Student: The site on this target mixes a small greasy patch with several positively charged side chains. How can one small protein cover the first and still satisfy the second? The target is an Rrf2 family transcriptional regulator from Leptospira, perhaps only one domain of it, and the binder is a 77-residue minibinder.
Target sequence: MSIPSRYSIAIHVLSLIRTEGGEDVTSQLMANSIGTNAVVIRGILGKLKKAGLVKTRQGVPGAKLARCPEEIRLLEVYKAVESSEELFSIHAKADPKCEVGKRIQGALVRIFQDAQKALEEKLNDFTLAHVLLNIEEEKKKGA
Starting binder sequence: SSPESLERLRRLIEFILEIMRANEDFEEALAEYPEQARIFREYENSPEFEEAMRLWDQYDDDEEFLAAFDAFLARHA

This is the structural model for those sequences.
């Protein structure tokens, strides 16, 4: 059983803010589009605001992008909502008396670091603008 | 909605704010607290919960949000 992806939900939130923008875009409206609850959306909005990707004004409902979609890299979104997560983690309590157990962390660390770096480099190749363009292409297929 | 129903909702809102202040994952918190999860599932689509979320969108400060929500609840008690 997996939980819903914070990363894909965050990208969906940013897309809605761009396309539906204005004071009427509420956490509940976004939750309905995404298929989650408003509490999850509020939590993600907080992380996006802290990362400087969205901004709000006191007393005005809704959010706006803090930068143009072409300037918002998908890596930044990943770091905003998954900053404490790495793709792989290494178990901490391997038996130090076992020849494999005492060496497994050292054997894996560089491999996992390289995999993480490749993931991040790829996410840095794409922006929110690419996502928005892909959405428009999908509309053409369904029209 | 009954006074008891609104009181359960008020407590649920406080629970949600506690989870957010602790910077905890809400879905994981619901898994850890089955009674709160049941209450959340009961009320999450109610008009009163939708109003709470609407008010929460308007206030940066939890105390101002709770004051506004309490005023709403008083009108509907």
């Amino acid at each position: 059983m997996s939980i819903p992806s914070r990363y894909s939900i965050a990208i969906h939130v940013l897309s809605l803010i761009r396309t539906e923008g204005g004071e009427d875009v509420t956490s509940q409206l976004m939750a309905n589009s995404i298929g989650t609850n408003a509490v999850v959306i509020r939590g993600i909005l907080g992380k996006l605001k802290k990362a400087g990707l969205v901004k709000t004004r006191q007393g005005v409902p809704g959010a706006k992008l803090a930068r143009c979609p072409e300037e918002i890299r998908l890596l930044e979104v990943y770091k905003a909502v998954e900053s404490s997560e790495e793709l792989f983690s290494i178990h901490a309590k391997a038996d130090p008396k076992c020849e494999v157990g005492k060496r497994i962390q050292g054997a894996l660390v560089r491999i996992f670091q390289d995999a993480q770096k490749a993931l991040e480099e790829k996410l840095n190749d794409f922006t929110l603008a690419h996502v928005l363009l892909n959405i428009e292409e999908e509309k053409k297929k369904g029209a | 909605s009954s006074p008891e129903s609104l009181e359960r909702l008020r407590r649920l809102i406080e629970f949600i704010l506690e989870i957010m202040r602790a910077n905890e994952d809400f879905e994981e918190a619901l898994a850890e607290y089955p009674e709160q999860a049941r209450i959340f599932r009961e009320y999450e689509n109610s008009p009163e919960f939708e109003e709470a979320m609407r008010l929460w969108d308007q206030y940066d400060d939890d105390e101002e949000f709770l004051a506004a929500f309490d005023a709403f609840l008083a009108r509907h008690a």

Tutor: The greasy part centres on the target's Val39 and Ala38, and the charge comes from its Arg6, Arg42 and Lys47. In the starting model, the binder's Ile16, Phe26, Met53 and Trp56 lie against Val39, its Asp25 forms a salt bridge with Arg6, and its Asp57 hydrogen-bonds to Ser27. Every structure and every outcome we discuss is a computational estimate, not a measurement.

Student: Is Met20→Phe/Trp56→Met deleterious to binding of the target?

Tutor: No; it is predicted to be advantageous, and both substitutions enter the template. On helix 1, Met20 only grazes the target's Val39 and Gly43, whereas Phe20 packs against both and against Arg42. On helix 4, Trp56 gives up its packing on Val39 and Arg42, and Met56 makes only light contact with Arg42. Nearby, the binder's Glu28 gains a salt bridge with Arg6. The broad aromatic ring at 20 probably suits the greasy patch, but the pair can't be split into separate contributions.

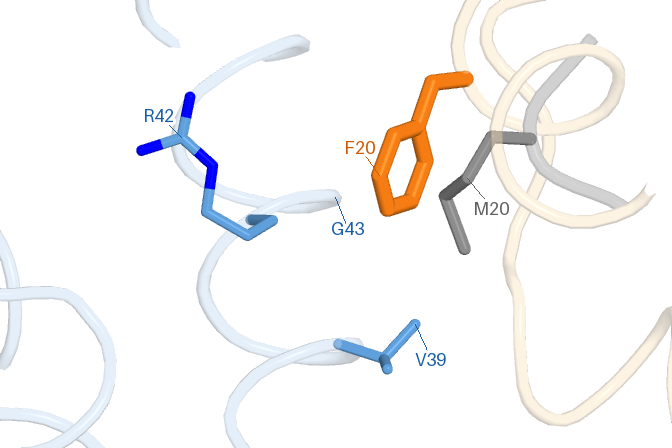
Met20→Phe in close-up, with the old side chain gray, the new one orange, and the target's Val39, Arg42 and Gly43 blue. Here and below, any dashes link polar atoms that lie close in one sampled model; only those that persist from model to model count as bonds in the text.

Student: Say whether Glu24→Asp/Asp57→Asn raises binding.

Tutor: It doesn't; the modelled binding is lower, so the template stands. Residue 24, in the loop after helix 1, has little contact with the target either way. Asp57, on helix 4, hydrogen-bonds to the side chain and backbone of the target's Ser27 and forms a salt bridge with Arg42. Asn57 keeps only Arg42, through a hydrogen bond and packing. Asn carries no charge, so losing the salt bridge is a likely part of the cost, though the whole pose also shifts.

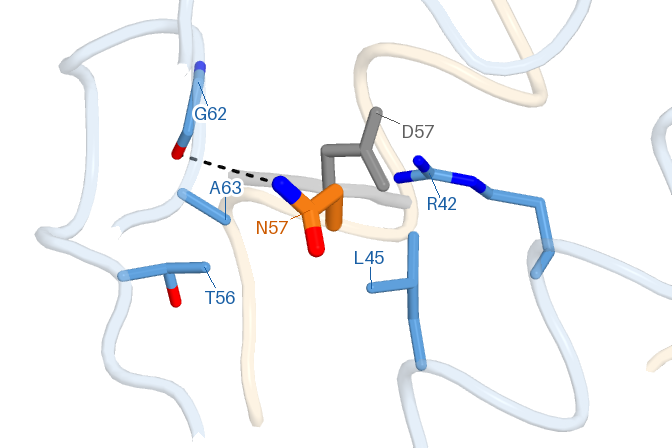
Asp57→Asn in close-up, the old binder laid onto the new pose, with the target's Arg42, Leu45, Thr56, Gly62 and Ala63.

Student: State how the Phe20→Met/Asn23→Asp substitution alters the interaction between the binder and the target.

Tutor: The interaction is greatly diminished, according to the predictions. Met20 holds on to Arg42 but loses Phe20's packing on Val39 and Gly43. In the loop, Asn23 has a backbone hydrogen bond to the target's Lys47, and Asp23 replaces it with a salt bridge, as opposite charges allow. That new attraction evidently doesn't make up for what is lost, which includes Glu28's salt bridge with Arg6. The template keeps Phe20 and Asn23.

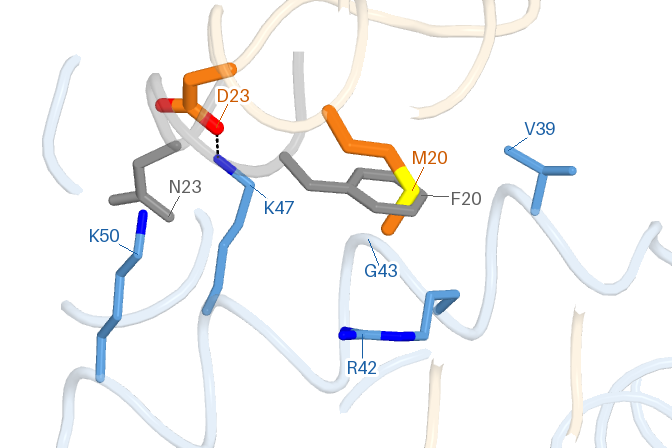
Phe20→Met and Asn23→Asp in close-up, with the target's Val39, Arg42, Gly43, Lys47 and Lys50.

Student: Does binding survive Asp57→Glu intact?

Tutor: No, it is predicted to weaken, and Asp57 stays. Glu57 retains both hydrogen bonds to the target's Ser27 but loses the salt bridge with Arg42 and the packing on Thr26 and Ser27. The charge is the same and only the length differs, so the longer side chain probably fits this spot less well.

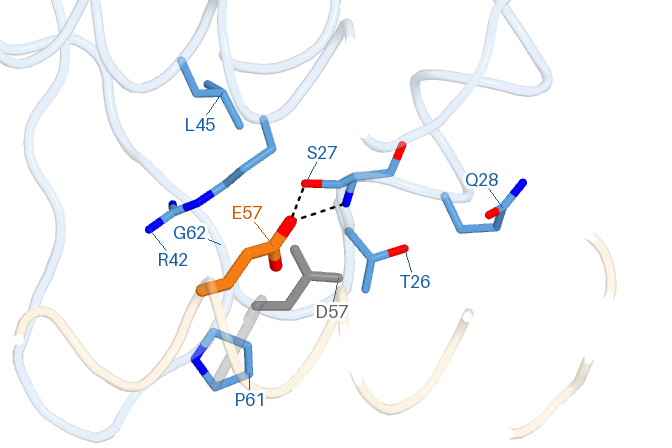
Asp57→Glu in close-up, with the target's Thr26, Ser27, Gln28, Arg42, Leu45, Pro61 and Gly62.

Student: Were the binder to carry Phe40→Ser, how would it fare against the target relative to the template?

Tutor: Likely much worse. Phe40 sits on helix 3 and packs against the target's Asn37; Ser40 has no lasting contact there. A small polar side chain probably can't fill the space of an aromatic ring. This substitution is made alone, so the predicted loss belongs to it, and the template is unchanged.

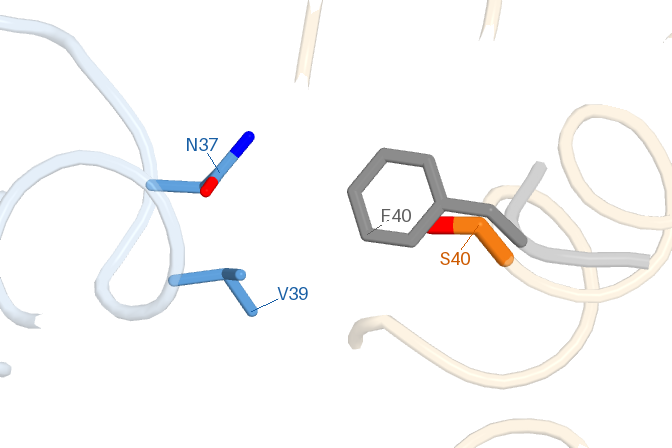
Phe40→Ser in close-up, with the target's Asn37 and Val39.

Student: Is the Ile13→Phe/Asp25→Glu mutant predicted to be an improvement on the template?

Tutor: Yes, an improvement, and both substitutions are carried forward. Residue 13, on helix 1, has no steady contact with the target before or after, so its part is unclear. In the loop, Asp25 packs on Arg6 and pairs with its charge; Glu25 does the same and adds a salt bridge with Lys47. The longer acid can plausibly serve two basic residues at once. Met53 and Met56 also now pack on Arg42.

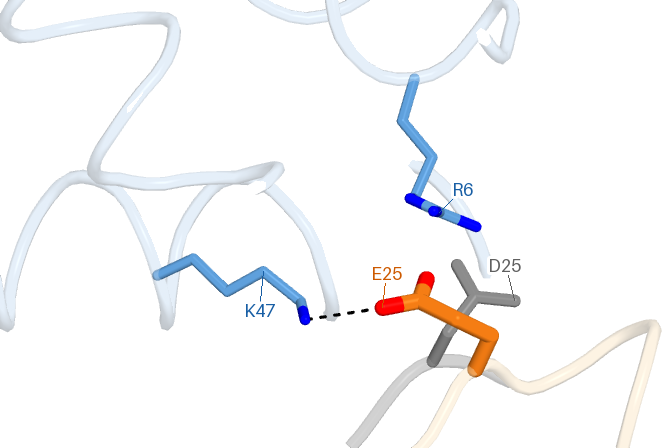
Asp25→Glu in close-up, with the target's Arg6 and Lys47.

Student: Is Met53→Trp/Asp61→Asn deleterious to binding of the target?

Tutor: Yes, strongly deleterious by prediction, and neither is kept. Met53, on helix 4, packs on the target's Ala38, Val39 and Arg42, while Asp61, in the following loop, only brushes the target's Gln58. The mutant's pose is too uncertain for its contacts to be read. Trp may be too bulky for the space Met53 occupies, but the paired change leaves that open.

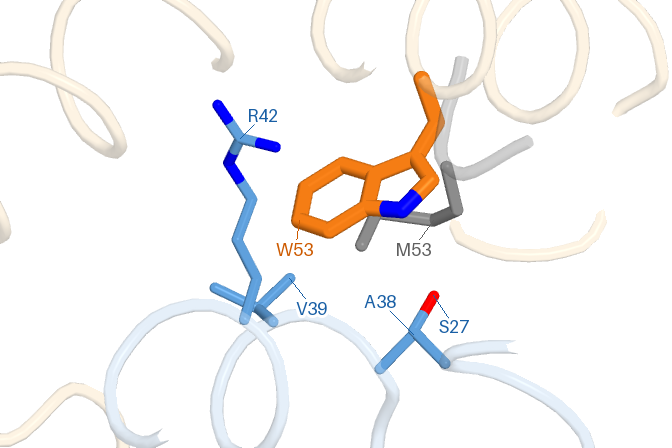
Met53→Trp in close-up, with the target's Ser27, Ala38, Val39 and Arg42.

Student: Say whether Phe20→Tyr/Met53→Asp raises binding.

Tutor: It doesn't; computed binding falls, and the template stays put. Tyr20 keeps all of Phe20's packing and adds a hydrogen bond to the backbone of the target's Val39. Asp53 gains a salt bridge and a backbone hydrogen bond with Arg42, but gives up Met53's packing on Ala38 and Val39. A charged side chain is a poor match for that greasy surface, which may be why the mutant loses despite its new polar contacts.

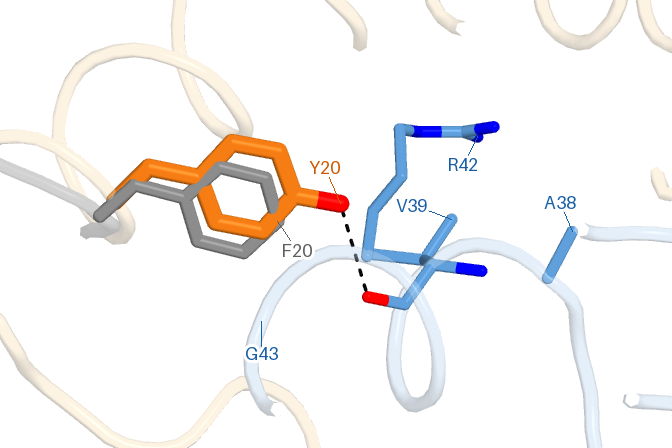
Phe20→Tyr in close-up, with the target's Ala38, Val39, Arg42 and Gly43.

Student: State how the Asn23→Thr/Glu25→Val substitution alters the interaction between the binder and the target.

Tutor: The interaction is predicted to be severely diminished, so both are dropped. Val25 still packs on the target's Arg6, but Glu25's salt bridges with Arg6 and Lys47 are gone. Thr23 merely skims Lys47 and Lys50, where Asn23 hydrogen-bonds to Lys47. An uncharged side chain can't pair with two basic ones, a probable reason for much of the loss, though Thr23 may contribute.

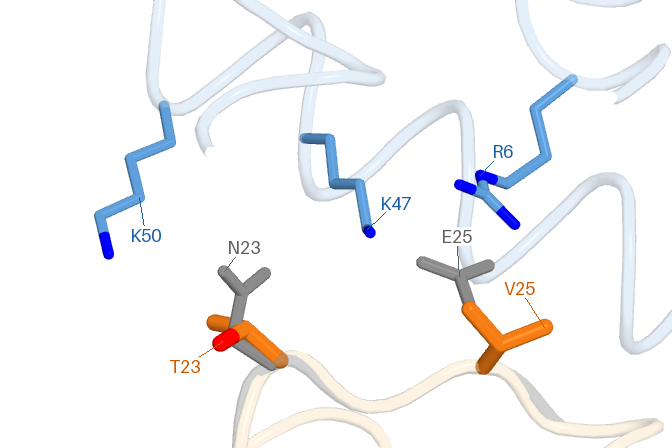
Glu25→Val and Asn23→Thr in close-up, with the target's Arg6, Lys47 and Lys50.

Student: Does binding survive Ile16→Trp/Phe49→Val intact?

Tutor: No, the models have it weakening heavily, and the template keeps Ile16 and Phe49. These residues, on helices 1 and 4, both pack on the target's Val39. The mutant has no pose reliable enough to show what replaces them. One change adds bulk and the other removes it, so either could disturb the packing around Val39, and nothing here tells which does.

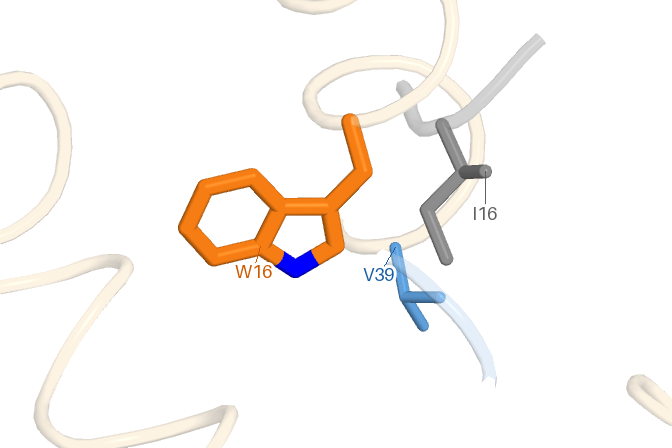
Ile16→Trp in close-up, with the target's Val39.

Student: Were the binder to carry Asn23→Gly/Gln58→Ala, how would it fare against the target relative to the template?

Tutor: Likely on par, and the template is left as it is. Gly23 loses the hydrogen bond to the target's Lys47. On helix 4, Ala58 loses the binder Gln58's packing on Pro61 but keeps its packing on Gly59 and the hydrogen bond between the two backbones. That bond doesn't depend on the side chain, which may be why the trimming is tolerated. Two opposite effects could also cancel.

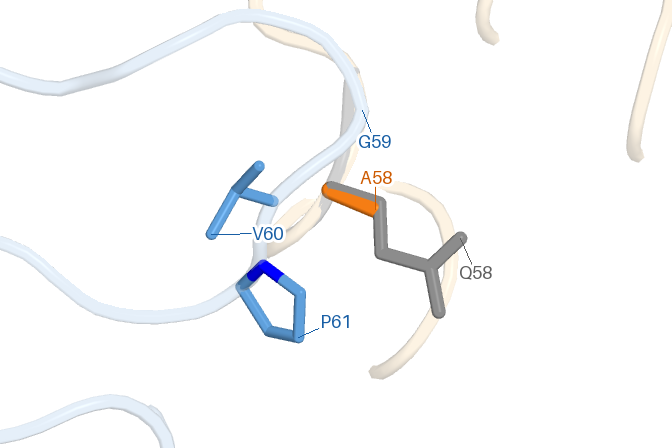
Gln58→Ala in close-up, with the target's Gly59, Val60 and Pro61.

Student: Is the Phe20→Ala/Met53→Tyr mutant predicted to be an improvement on the template?

Tutor: No, a long step backward, and neither is adopted. Ala20 touches the target's Val39 and Val40 but no longer Arg42 or Gly43. Tyr53 hydrogen-bonds to Asn37 and packs on Ala38, losing Val39 and Arg42. The pose shifts too: Glu24 takes over the salt bridge with Arg6, and Glu25 loses the one with Lys47. Ala is probably too small to replace the ring at 20, but Tyr53 could share the blame.

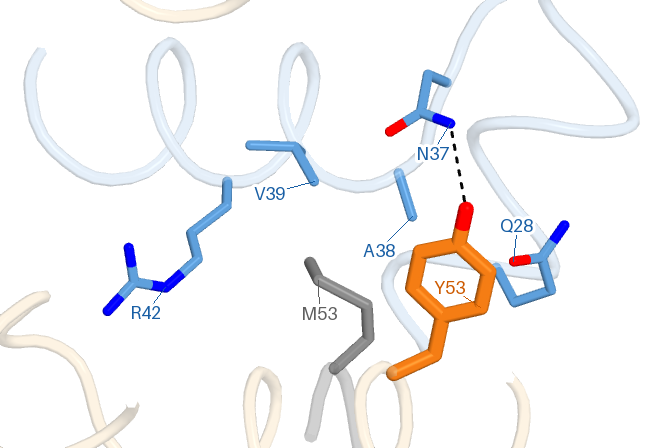
Met53→Tyr in close-up, with the target's Gln28, Asn37, Ala38, Val39 and Arg42.

Student: Is Ile16→Tyr/Gln58→Phe deleterious to binding of the target?

Tutor: Yes, predicted to be badly deleterious, so the template is retained. Ile16 packs on the target's Val39, and the binder's Gln58 lies along Gly59 and Pro61. The mutant's placement is too doubtful to say which contacts survive. Both new side chains are large aromatics, and crowding at either position is a reasonable suspicion, no more.

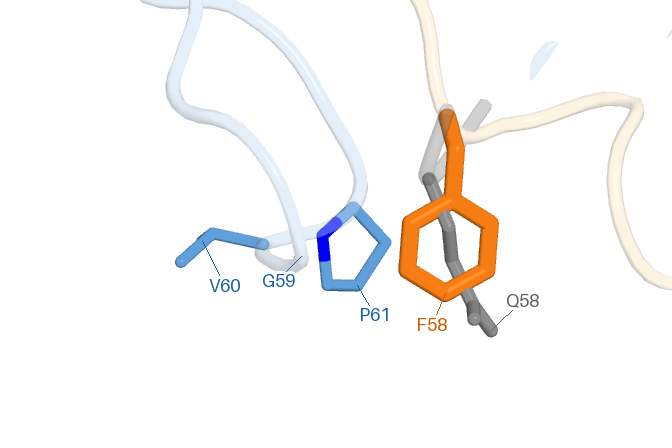
Gln58→Phe in close-up, with the target's Gly59, Val60 and Pro61.

Student: Say whether Phe20→Met on its own raises binding.

Tutor: It doesn't; it lowers the predicted binding by a wide margin, and Phe20 remains. Met20 packs on the target's Arg42 but not on Val39 or Gly43, and Glu28's salt bridge with Arg6 disappears as well. With no partner change, the loss can be assigned to position 20. Met is greasy too, so the aromatic ring itself seems to matter here.

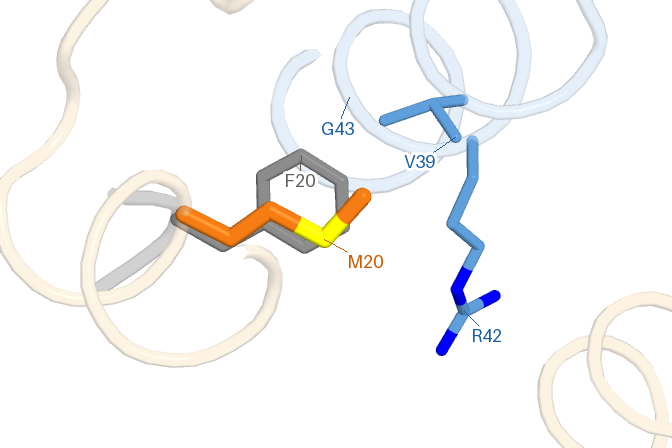
Phe20→Met in close-up, with the target's Val39, Arg42 and Gly43.

Student: State how the Glu64→Leu substitution alters the interaction between the binder and the target.

Tutor: The interaction is enhanced, by prediction, and Leu64 joins the template. On helix 5, Glu64 packs on the target's Gln58 and hydrogen-bonds to it; Leu64 only packs. Asp60 and the backbone of Asp61 now hydrogen-bond to that Gln58 instead, while Asp60 loses a salt bridge with Arg42. Perhaps the greasy side chain covers Gln58 well enough while its neighbours meet the polar need.

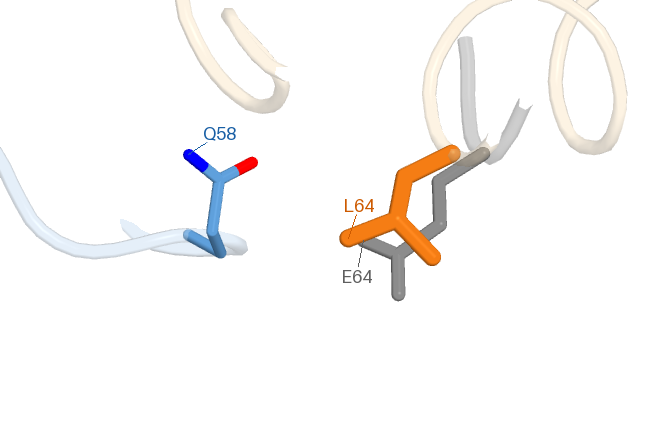
Glu64→Leu in close-up, with the target's Gln58.

Student: Does binding survive Met56→Trp/Phe69→Leu intact?

Tutor: No, it is expected to weaken, and both are rejected. Trp56 has the same listed contacts as Met56, packing on the target's Arg42 plus a backbone hydrogen bond to it. Residue 69, on helix 5, has no steady contact in either form. What goes missing is nearby: Tyr59's packing on Gly59, and the hydrogen bonds from Asp60 and Asp61 to the target's Gln58. The contacts at the changed positions don't explain why.

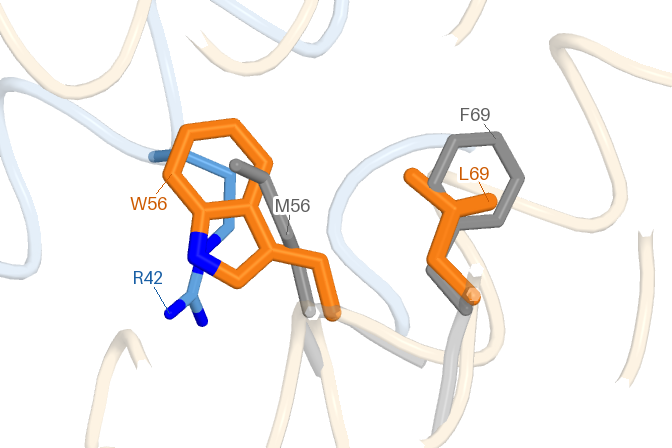
Met56→Trp and Phe69→Leu in close-up, with the target's Arg42.

Student: Were the binder to carry Glu25→Ala/Met56→Glu, how would it fare against the target relative to the template?

Tutor: Likely far worse, so the template is kept. Glu25 pairs with both Arg6 and Lys47 on the target, and Ala has no charge to do so. Glu56 might look attractive beside Arg42, but no trustworthy pose shows whether they meet. Losing the acid at 25 is a plausible cause, with position 56 unresolved.

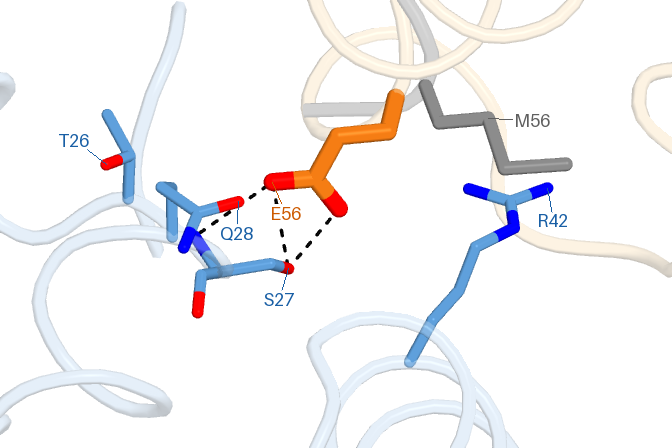
Met56→Glu in close-up, with the target's Thr26, Ser27, Gln28 and Arg42.

Student: Is the Glu24→Met/Met56→Trp mutant predicted to be an improvement on the template?

Tutor: No, a step backward, and neither is carried forward. Residue 24 lacks steady contact in both forms, and Trp56 again matches Met56's contacts with the target's Arg42. The losses lie elsewhere: Glu27's hydrogen bond to Asn37, Glu28's salt bridge with Arg6, and Asp57's packing on Thr26. The local contacts leave the result unexplained.

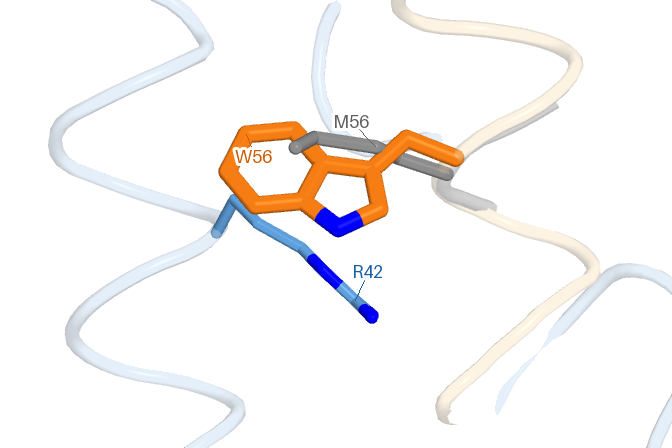
Met56→Trp in close-up, with the target's Arg42.

Student: Which design stands as the overall best, then?

Tutor: The template that carries Met20→Phe, Trp56→Met, Ile13→Phe, Asp25→Glu and Glu64→Leu. It is predicted to bind far better than the starting binder, though whether it binds at all is unknown.
Final binder sequence: SSPESLERLRRLFEFILEIFRANEEFEEALAEYPEQARIFREYENSPEFEEAMRLMDQYDDDELFLAAFDAFLARHA

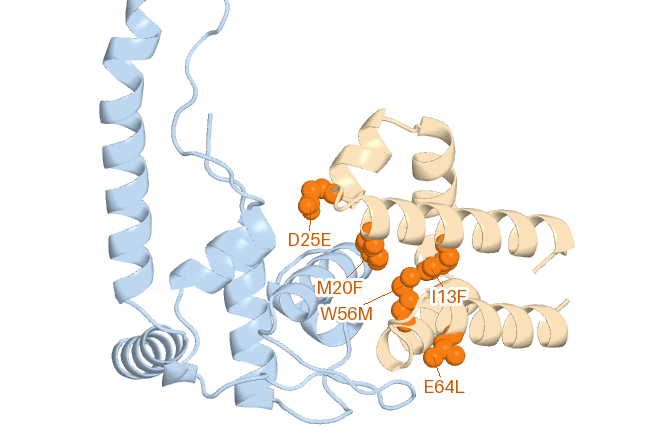
The whole final complex, target pale blue and binder pale orange, with the side chains that differ from the start as orange spheres.

Student: What does this target want from a binder?

Tutor: The predictions favor a greasy core over Val39, flanked by well-placed acids. Position 20 wants Phe: Met alone costs a great deal, Ala fails in company, and Tyr keeps the contacts but is untested alone. Phe40 should also stay aromatic, since Ser there is very costly. Ile16, Phe49 and Met53 line the same core, and every mutant that changes one of them does worse, though always with a second substitution.

For the charged rim, position 25 wants an acid that reaches Arg6 and Lys47. Glu is favored over Asp, and the uncharged Val and Ala appear only in mutants that fare far worse, again in pairs. Position 57 wants Asp specifically: Glu alone is worse, and Asn is worse alongside another change. At 64, Leu is favored over Glu, so not every polar contact is worth keeping.

Met56 is the safer choice over Trp, but that evidence is always paired. Positions 23 and 58 look more forgiving, since Gly and Ala there together change little. Avoid shrinking the aromatics at 20 and 40 or removing the acid at 25, and be wary of putting charge or extra bulk into the core.